Mutations in a helical minibinder against an HPr family phosphocarrier protein

The starting design was a 68-residue minibinder that laid two helices against its target, an HPr family phosphocarrier protein from Bacillales.

Target sequence: MLSHTETMVRIVQEANEFQSSIVLKYNNKFIDAKSLLGLYTTMSDSEEYELHVNGTDAAEATKAMVQVFEKYGLRVKVAAS

Starting design: NEFIERVRTLIRAFIKVMRILFGRIERLIETGEATPKKLAKQFKMIARDIRVFLRLLREIIEEYEENN

Co-folded model of the target and the binder:
């Protein structure tokens, strides 16, 4: 079982494998999923985030991010592109 | 004081994040796994978080100035 910090590191590592912009929306705030500081200051395991992905590899990035969130028991829904 | 607490919280978060990211670089070097490509990738992540830190700090300052 990974700690909250280790979970965020894994999310950031996965996001940084893709060229697409990967952004999480929560309460009208946008969090860059490639920023560990952004996740650390904002993300909690009790929130549902909206996943926004834009770029040439967006389909692959979206699939990977959903899988990472599910693997660590986090809730996310995919925004319409 | 809300302003001081927000700044303190951001600084503590930034210090912790920097320790994590630089710690990963140190481990790559110590284990012999460091390559220029891997190090550049880690430094790009660090640079991104420095930009995020400055943006968040600016937001705290601007919100304070707007309300005081």
């Amino acid at each position: 079982m990974l700690s909250h910090t280790e979970t965020m590191v894994r999310i950031v590592q996965e996001a940084n494998e893709f060229q697409s912009s990967i952004v999480l929306k929560y309460n009208n705030k946008f969090i860059d999923a490639k920023s560990l500081l952004g996740l650390y200051t904002t993300m909690s395991d009790s929130e549902e985030y909206e996943l926004h992905v834009n770029g040439t590899d967006a389909a692959e990035a979206t699939k990977a991010m959903v899988q990472v969130f599910e693997k660590y028991g986090l809730r996310v829904k995919v925004a319409a592109s | 004081n809300e302003f001081i607490e927000r700044v303190r919280t951001l600084i503590r978060a930034f210090i912790k994040v920097m320790r994590i990211l630089f710690g990963r670089i140190e481990r790559l070097i110590e284990t012999g796994e460091a390559t220029p490509k891997k190090l550049a990738k880690q430094f790009k992540m660090i640079a991104r978080d420095i930009r995020v830190f400055l943006r968040l700090l600016r937001e705290i300052i601007e919100e304070y100035e707007e309300n005081n």

From binder helix 1, A13, K16, V17, I20 and L21 covered the target's L36, L37 and Y40. Helix 2 also met those leucines, hydrogen-bonded around target S35, and formed salt bridges to target E17 and D32. All structures and binding effects here were computed, and would need experiments to confirm them. Each trial mutated the working design, the best binder up to that point.

1. The first trial was R24->D + M45->H. R24 had grazed target V9 and Q13, while M45 rested on target N16. With these mutations, the binder was predicted to grip about the same, and the working design stayed. D24 made no lasting contact, and H45 still lay against N16, suggesting that this polar neighbour could accept either side chain.

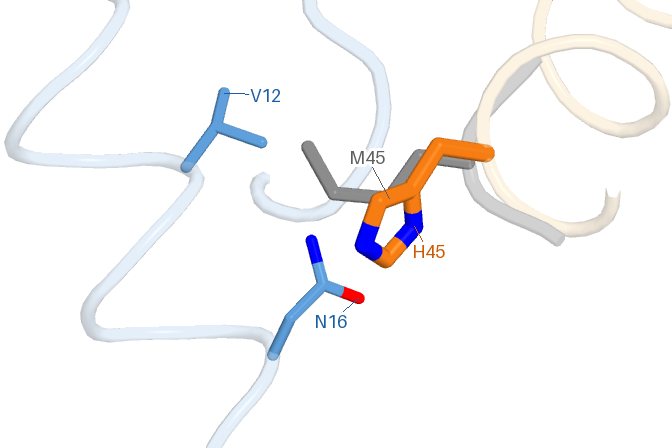
M45->H beside target V12 and N16, with the old side chain gray, the new one orange and target residues blue. Here and below, any dashes link polar atoms that lie close in one sampled model; only those that persist from model to model count as bonds in the text.

2. Next came F14->M + K16->Y + D49->E. F14 had brushed target L37, and K16 hydrogen-bonded to target Y40. D49 sat against target S35, L36 and L37, hydrogen-bonding to the serine and both leucine backbones. Predicted binding dropped. Y16 touched target T5 and Y40 without the hydrogen bond, while E49 kept its bonds but lost packing against L37. Glutamate's extra methylene may have fitted poorly, though no mutation was isolated.

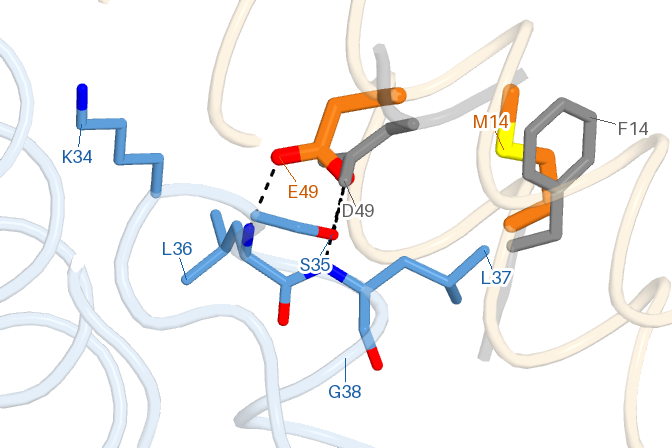
D49->E + F14->M with target K34 through G38.

3. K41->Y + D49->F + V52->R replaced the salt bridge to target E17, the hydrogen-bonding aspartate and a contact with target L37. Introducing them greatly decreased predicted affinity, and no reliable pose emerged. Losing two polar interactions while placing a charge beside leucine could explain this.

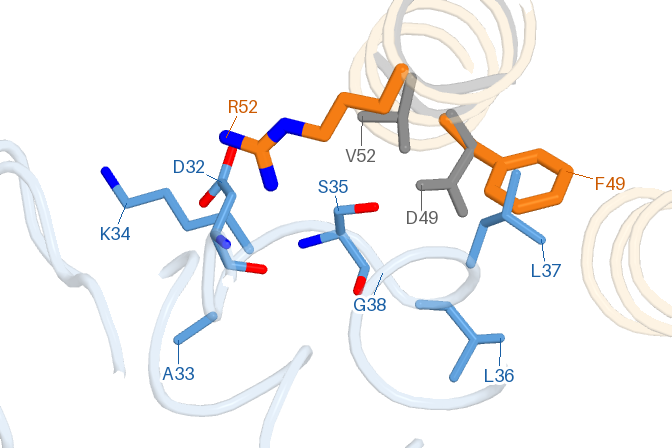
D49->F + V52->R laid onto the earlier pose, with target D32 through G38.

4. In L21->F + K41->H + D49->I, the old residues had met target L36, E17 and the S35 to L37 stretch, respectively. Against the target, this variant was predicted to perform far worse than the working design. Its placement was uncertain, but isoleucine's inability to accept side-chain hydrogen bonds probably contributed.

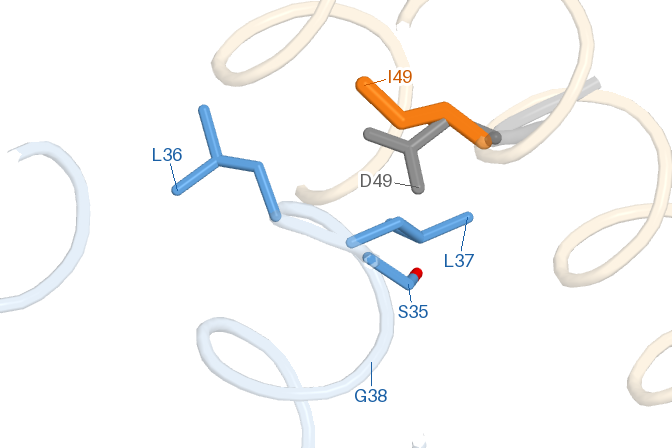
D49->I laid onto the earlier pose, with target S35 through G38.

5. K16->Y + M45->Y + D49->M changed the partners of target Y40, N16 and S35 to L37. With these mutations, the binder was expected to grip far worse, and it could not be placed with confidence. Methionine, though flexible, was probably no substitute for a carboxylate, and the tyrosines may also have mattered.

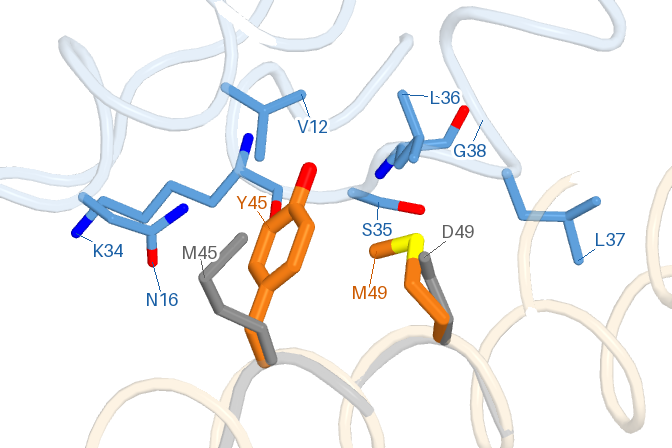
D49->M + M45->Y laid onto the earlier pose, with target V12, N16 and K34 through G38.

6. E33->R + D49->E altered a loop residue with no stable target contact and the aspartate bonded to target S35 through L37. Modelled binding fell. R33 gained no contact, and E49 again kept the hydrogen bonds while losing packing on L37. This pointed to side-chain length at position 49, although the loop's charge reversal could have contributed.

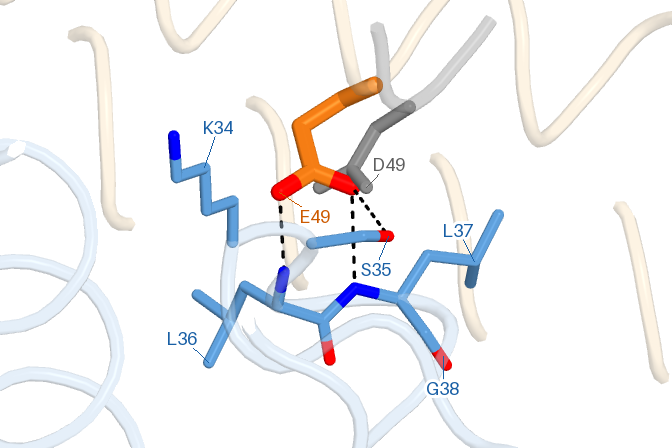
D49->E with target K34 through G38.

7. Before A13->R + F53->L, the alanine had lain against target Y40 and the phenylalanine against target L37. Introducing the pair sharply decreased computed affinity and left no dependable pose. Arginine may have crowded a space suited to alanine, while leucine offered less hydrophobic surface than the ring.

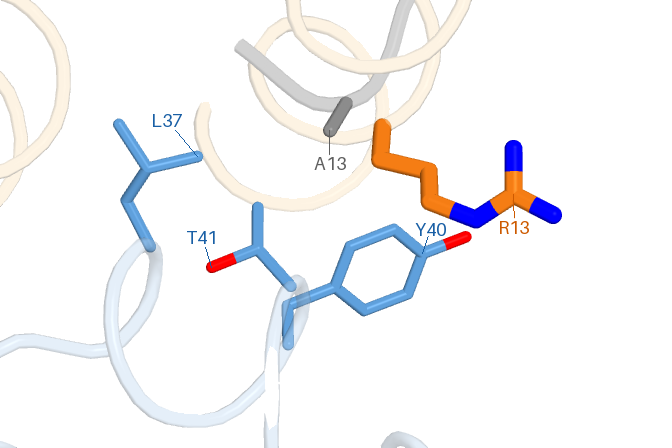
A13->R laid onto the earlier pose, with target L37, Y40 and T41.

8. F14->V + L21->R + D49->L replaced a light contact with target L37, a firmer one with target L36, and the aspartate bonded to both backbones. The variant performed far worse than the working design in prediction, with its position unresolved. It plausibly mismatched the surface twice, bringing charge to a hydrophobic patch and hydrocarbon to hydrogen-bond donors.

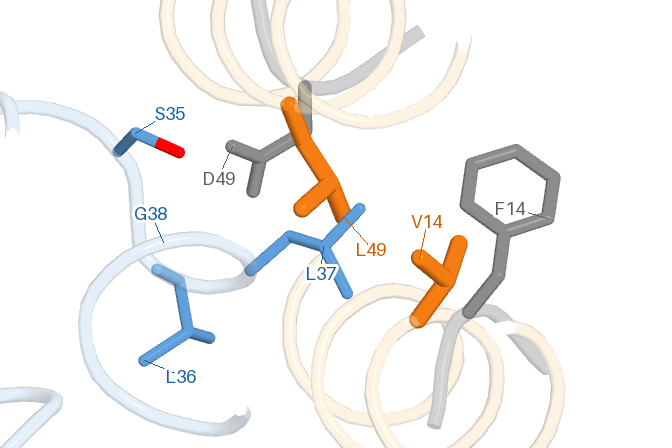
D49->L + F14->V laid onto the earlier pose, with target S35 through G38.

9. I20->L + D49->E changed two residues touching target L36, the aspartate also bonding to its backbone. With both, the predicted grip was far worse, and no trustworthy pose remained. Earlier E49 variants had kept a pose, so the different branching of L20 may have compounded the effect of glutamate.

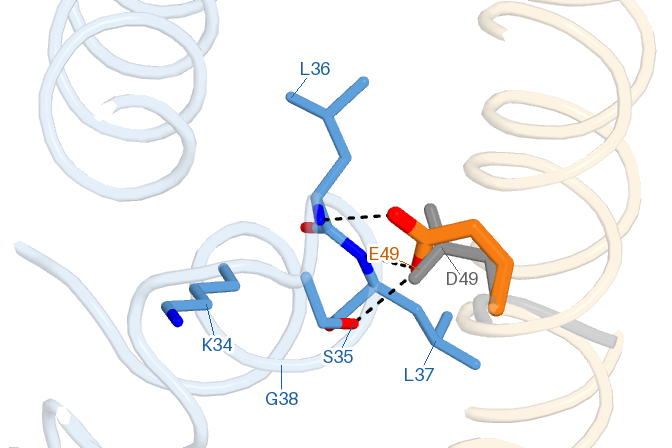
D49->E beside target K34 through G38.

10. In K16->F + L56->M, the lysine had leaned on and hydrogen-bonded to target Y40, while the leucine only grazed target T41. Predicted binding rose, and this variant became the working design. F16 gave up the hydrogen bond but lay against target T5 as well as Y40, and M56 reached target L37. Broader nonpolar contact probably helped, though neither mutation could be credited alone.

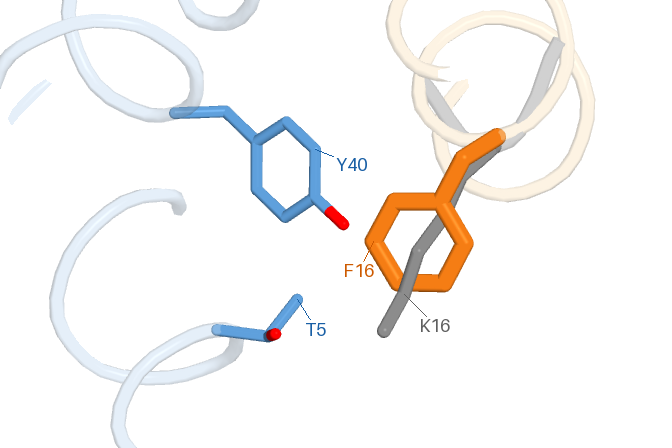
K16->F with target T5 and Y40.

11. K41->R + M45->F followed. K41 had paired with target E17, and M45 now only brushed target V12 and N16. Introducing these mutations decreased predicted affinity. R41 kept the salt bridge and F45 settled against N16, so the contacts did not explain the loss.

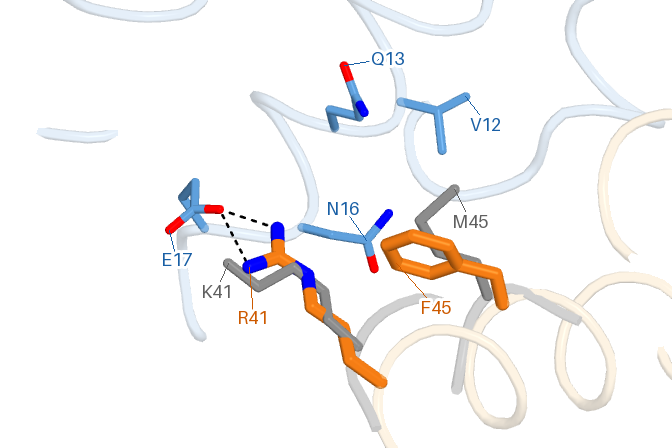
M45->F + K41->R with target V12, Q13, N16 and E17.

12. F16->K + D49->E exchanged the ring on target T5 and Y40 and the aspartate at target S35 to L37. Against the target, the variant was modelled as worse than the working design. K16 regained its hydrogen bond but lacked the T5 contact, and E49 lost packing on L37. Binder V17 and L21 also lost their hold on target Y40 and L36, respectively, suggesting that helix 1 had shifted.

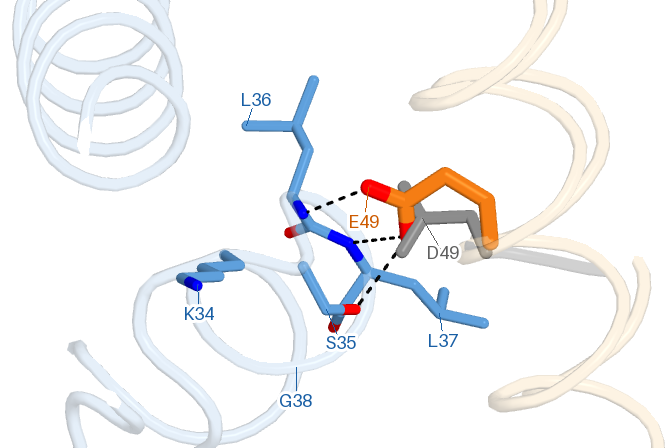
D49->E near target K34 through G38.

13. V17->E + M56->F changed a valine nestled among target L36, L37 and Y40, and a methionine on L37. With this pair, the binder was predicted to grip far worse and had no credible pose. Burying a carboxylate among hydrophobic side chains was a likely cost, although the rigid ring at position 56 may have added to it.

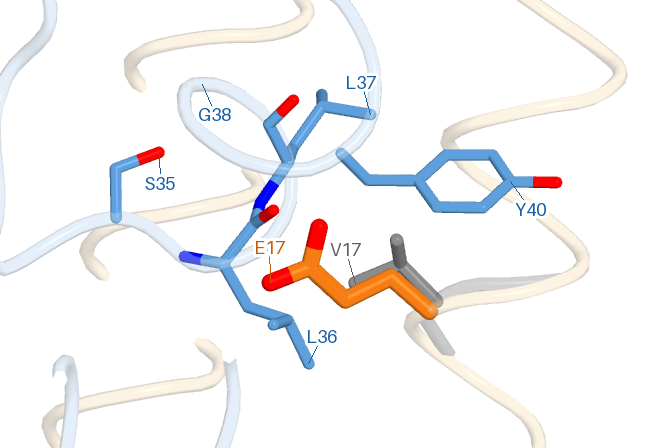
V17->E laid onto the earlier pose, with target S35 through G38 and Y40.

14. In F16->Y + D49->E + M56->L, the old residues had touched target T5 and Y40, S35 to L37, and L37, respectively. Computed binding dropped steeply. Y16 added a hydrogen bond to T5 and L56 still met L37, but E49 lost its L37 packing. Binder V17 again let go of target Y40, and binder L21 of target L36. The extra bond apparently could not offset looser packing.

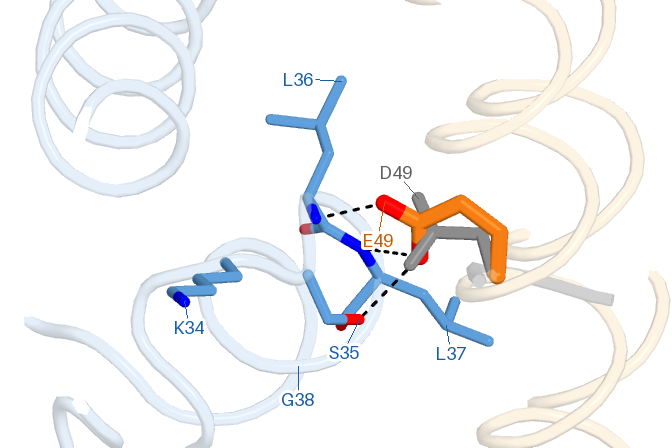
D49->E alongside target K34 through G38.

15. F16->I + M45->R + F53->H replaced the ring on target T5 and Y40, a light contact with target V12 and N16, and the ring on target L37. Introducing all three greatly decreased expected affinity, leaving the pose in doubt. Removing both phenylalanines plausibly thinned the hydrophobic interface, though the arginine's effect could not be separated.

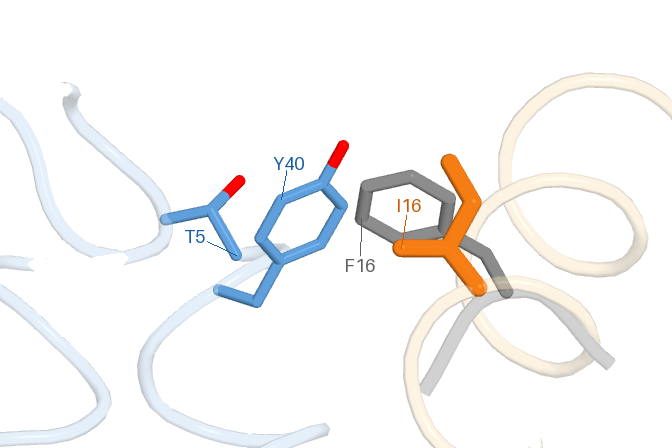
F16->I with target T5 and Y40.

16. A13->F + L21->V enlarged a residue facing target Y40 and shortened one facing target L36. This variant was predicted to perform far worse than the working design. F13 touched target T41 as well as Y40, while V21 scarcely reached L36. The ring may have propped the surfaces apart, or valine may have left a gap.

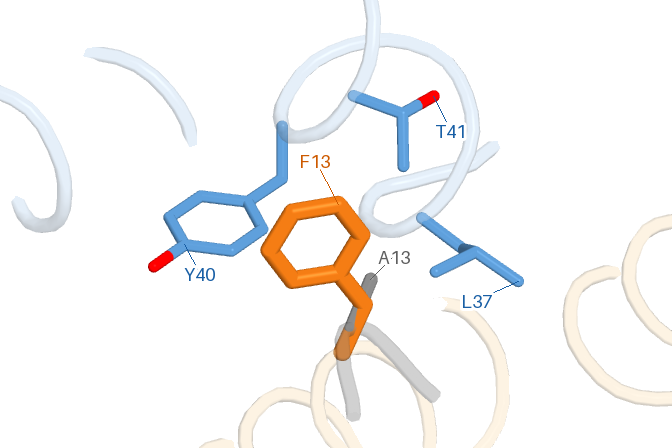
A13->F with target L37, Y40 and T41.

17. R27->E + I50->V + E65->K changed three helical residues, none in steady contact with the target. With them, the binder was predicted to grip better, and all three were kept. The new residues made no steady target contacts either, so the interface offered no explanation. An effect on the binder's own packing or charge distribution was possible.

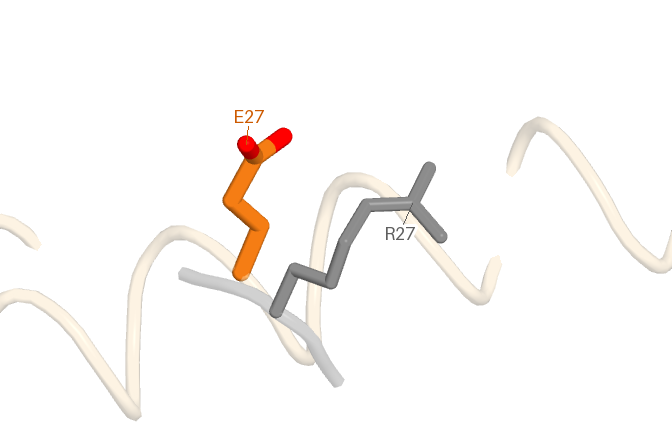
R27->E, with no target residue close enough to be drawn.

The best design came from trial 17 and carried K16->F + R27->E + I50->V + L56->M + E65->K. Its interface was modelled with confidence, and its predicted binding was far better than that of the starting design.

Final design: NEFIERVRTLIRAFIFVMRILFGRIEELIETGEATPKKLAKQFKMIARDVRVFLRMLREIIEEYKENN

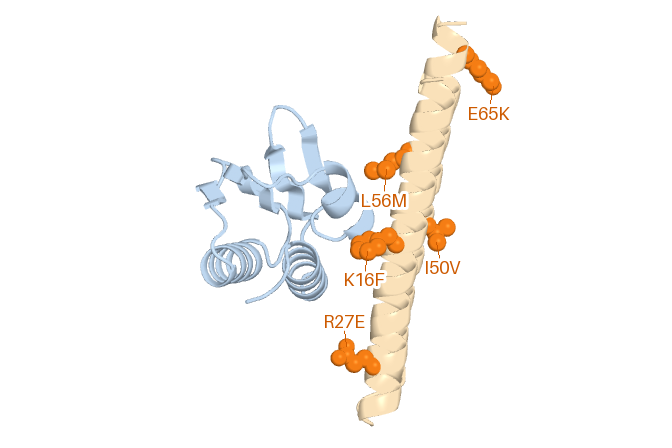
The whole final complex, with the target pale blue, the binder pale orange and side chains that differ from the start as orange spheres.

The predictions favored aspartate at binder position 49, hydrogen-bonded to target S35 and the backbone of L36 and L37. Those leucines begin a helix, where free backbone NH groups typically welcome a carboxylate. Every variant that replaced D49 fared worse, even with glutamate, although each carried other mutations too.

Around that site, the predictions favored hydrophobic cover: binder I20 and L21 on target L36, binder V52, F53 and M56 on target L37, and binder V17 among both leucines and target Y40. A small A13 and an aromatic F16 completed the binder's cover of Y40, with F16 also reaching target T5. Positive binder residues K41 and R48 paired with target E17 and D32, while binder position 45 appeared to tolerate histidine. Judging from combined mutations, the changes to avoid in the binder were a longer or nonpolar residue at 49, charge at 17 or 21, bulk at 13, and smaller or reshaped side chains at 20, 21 and 53.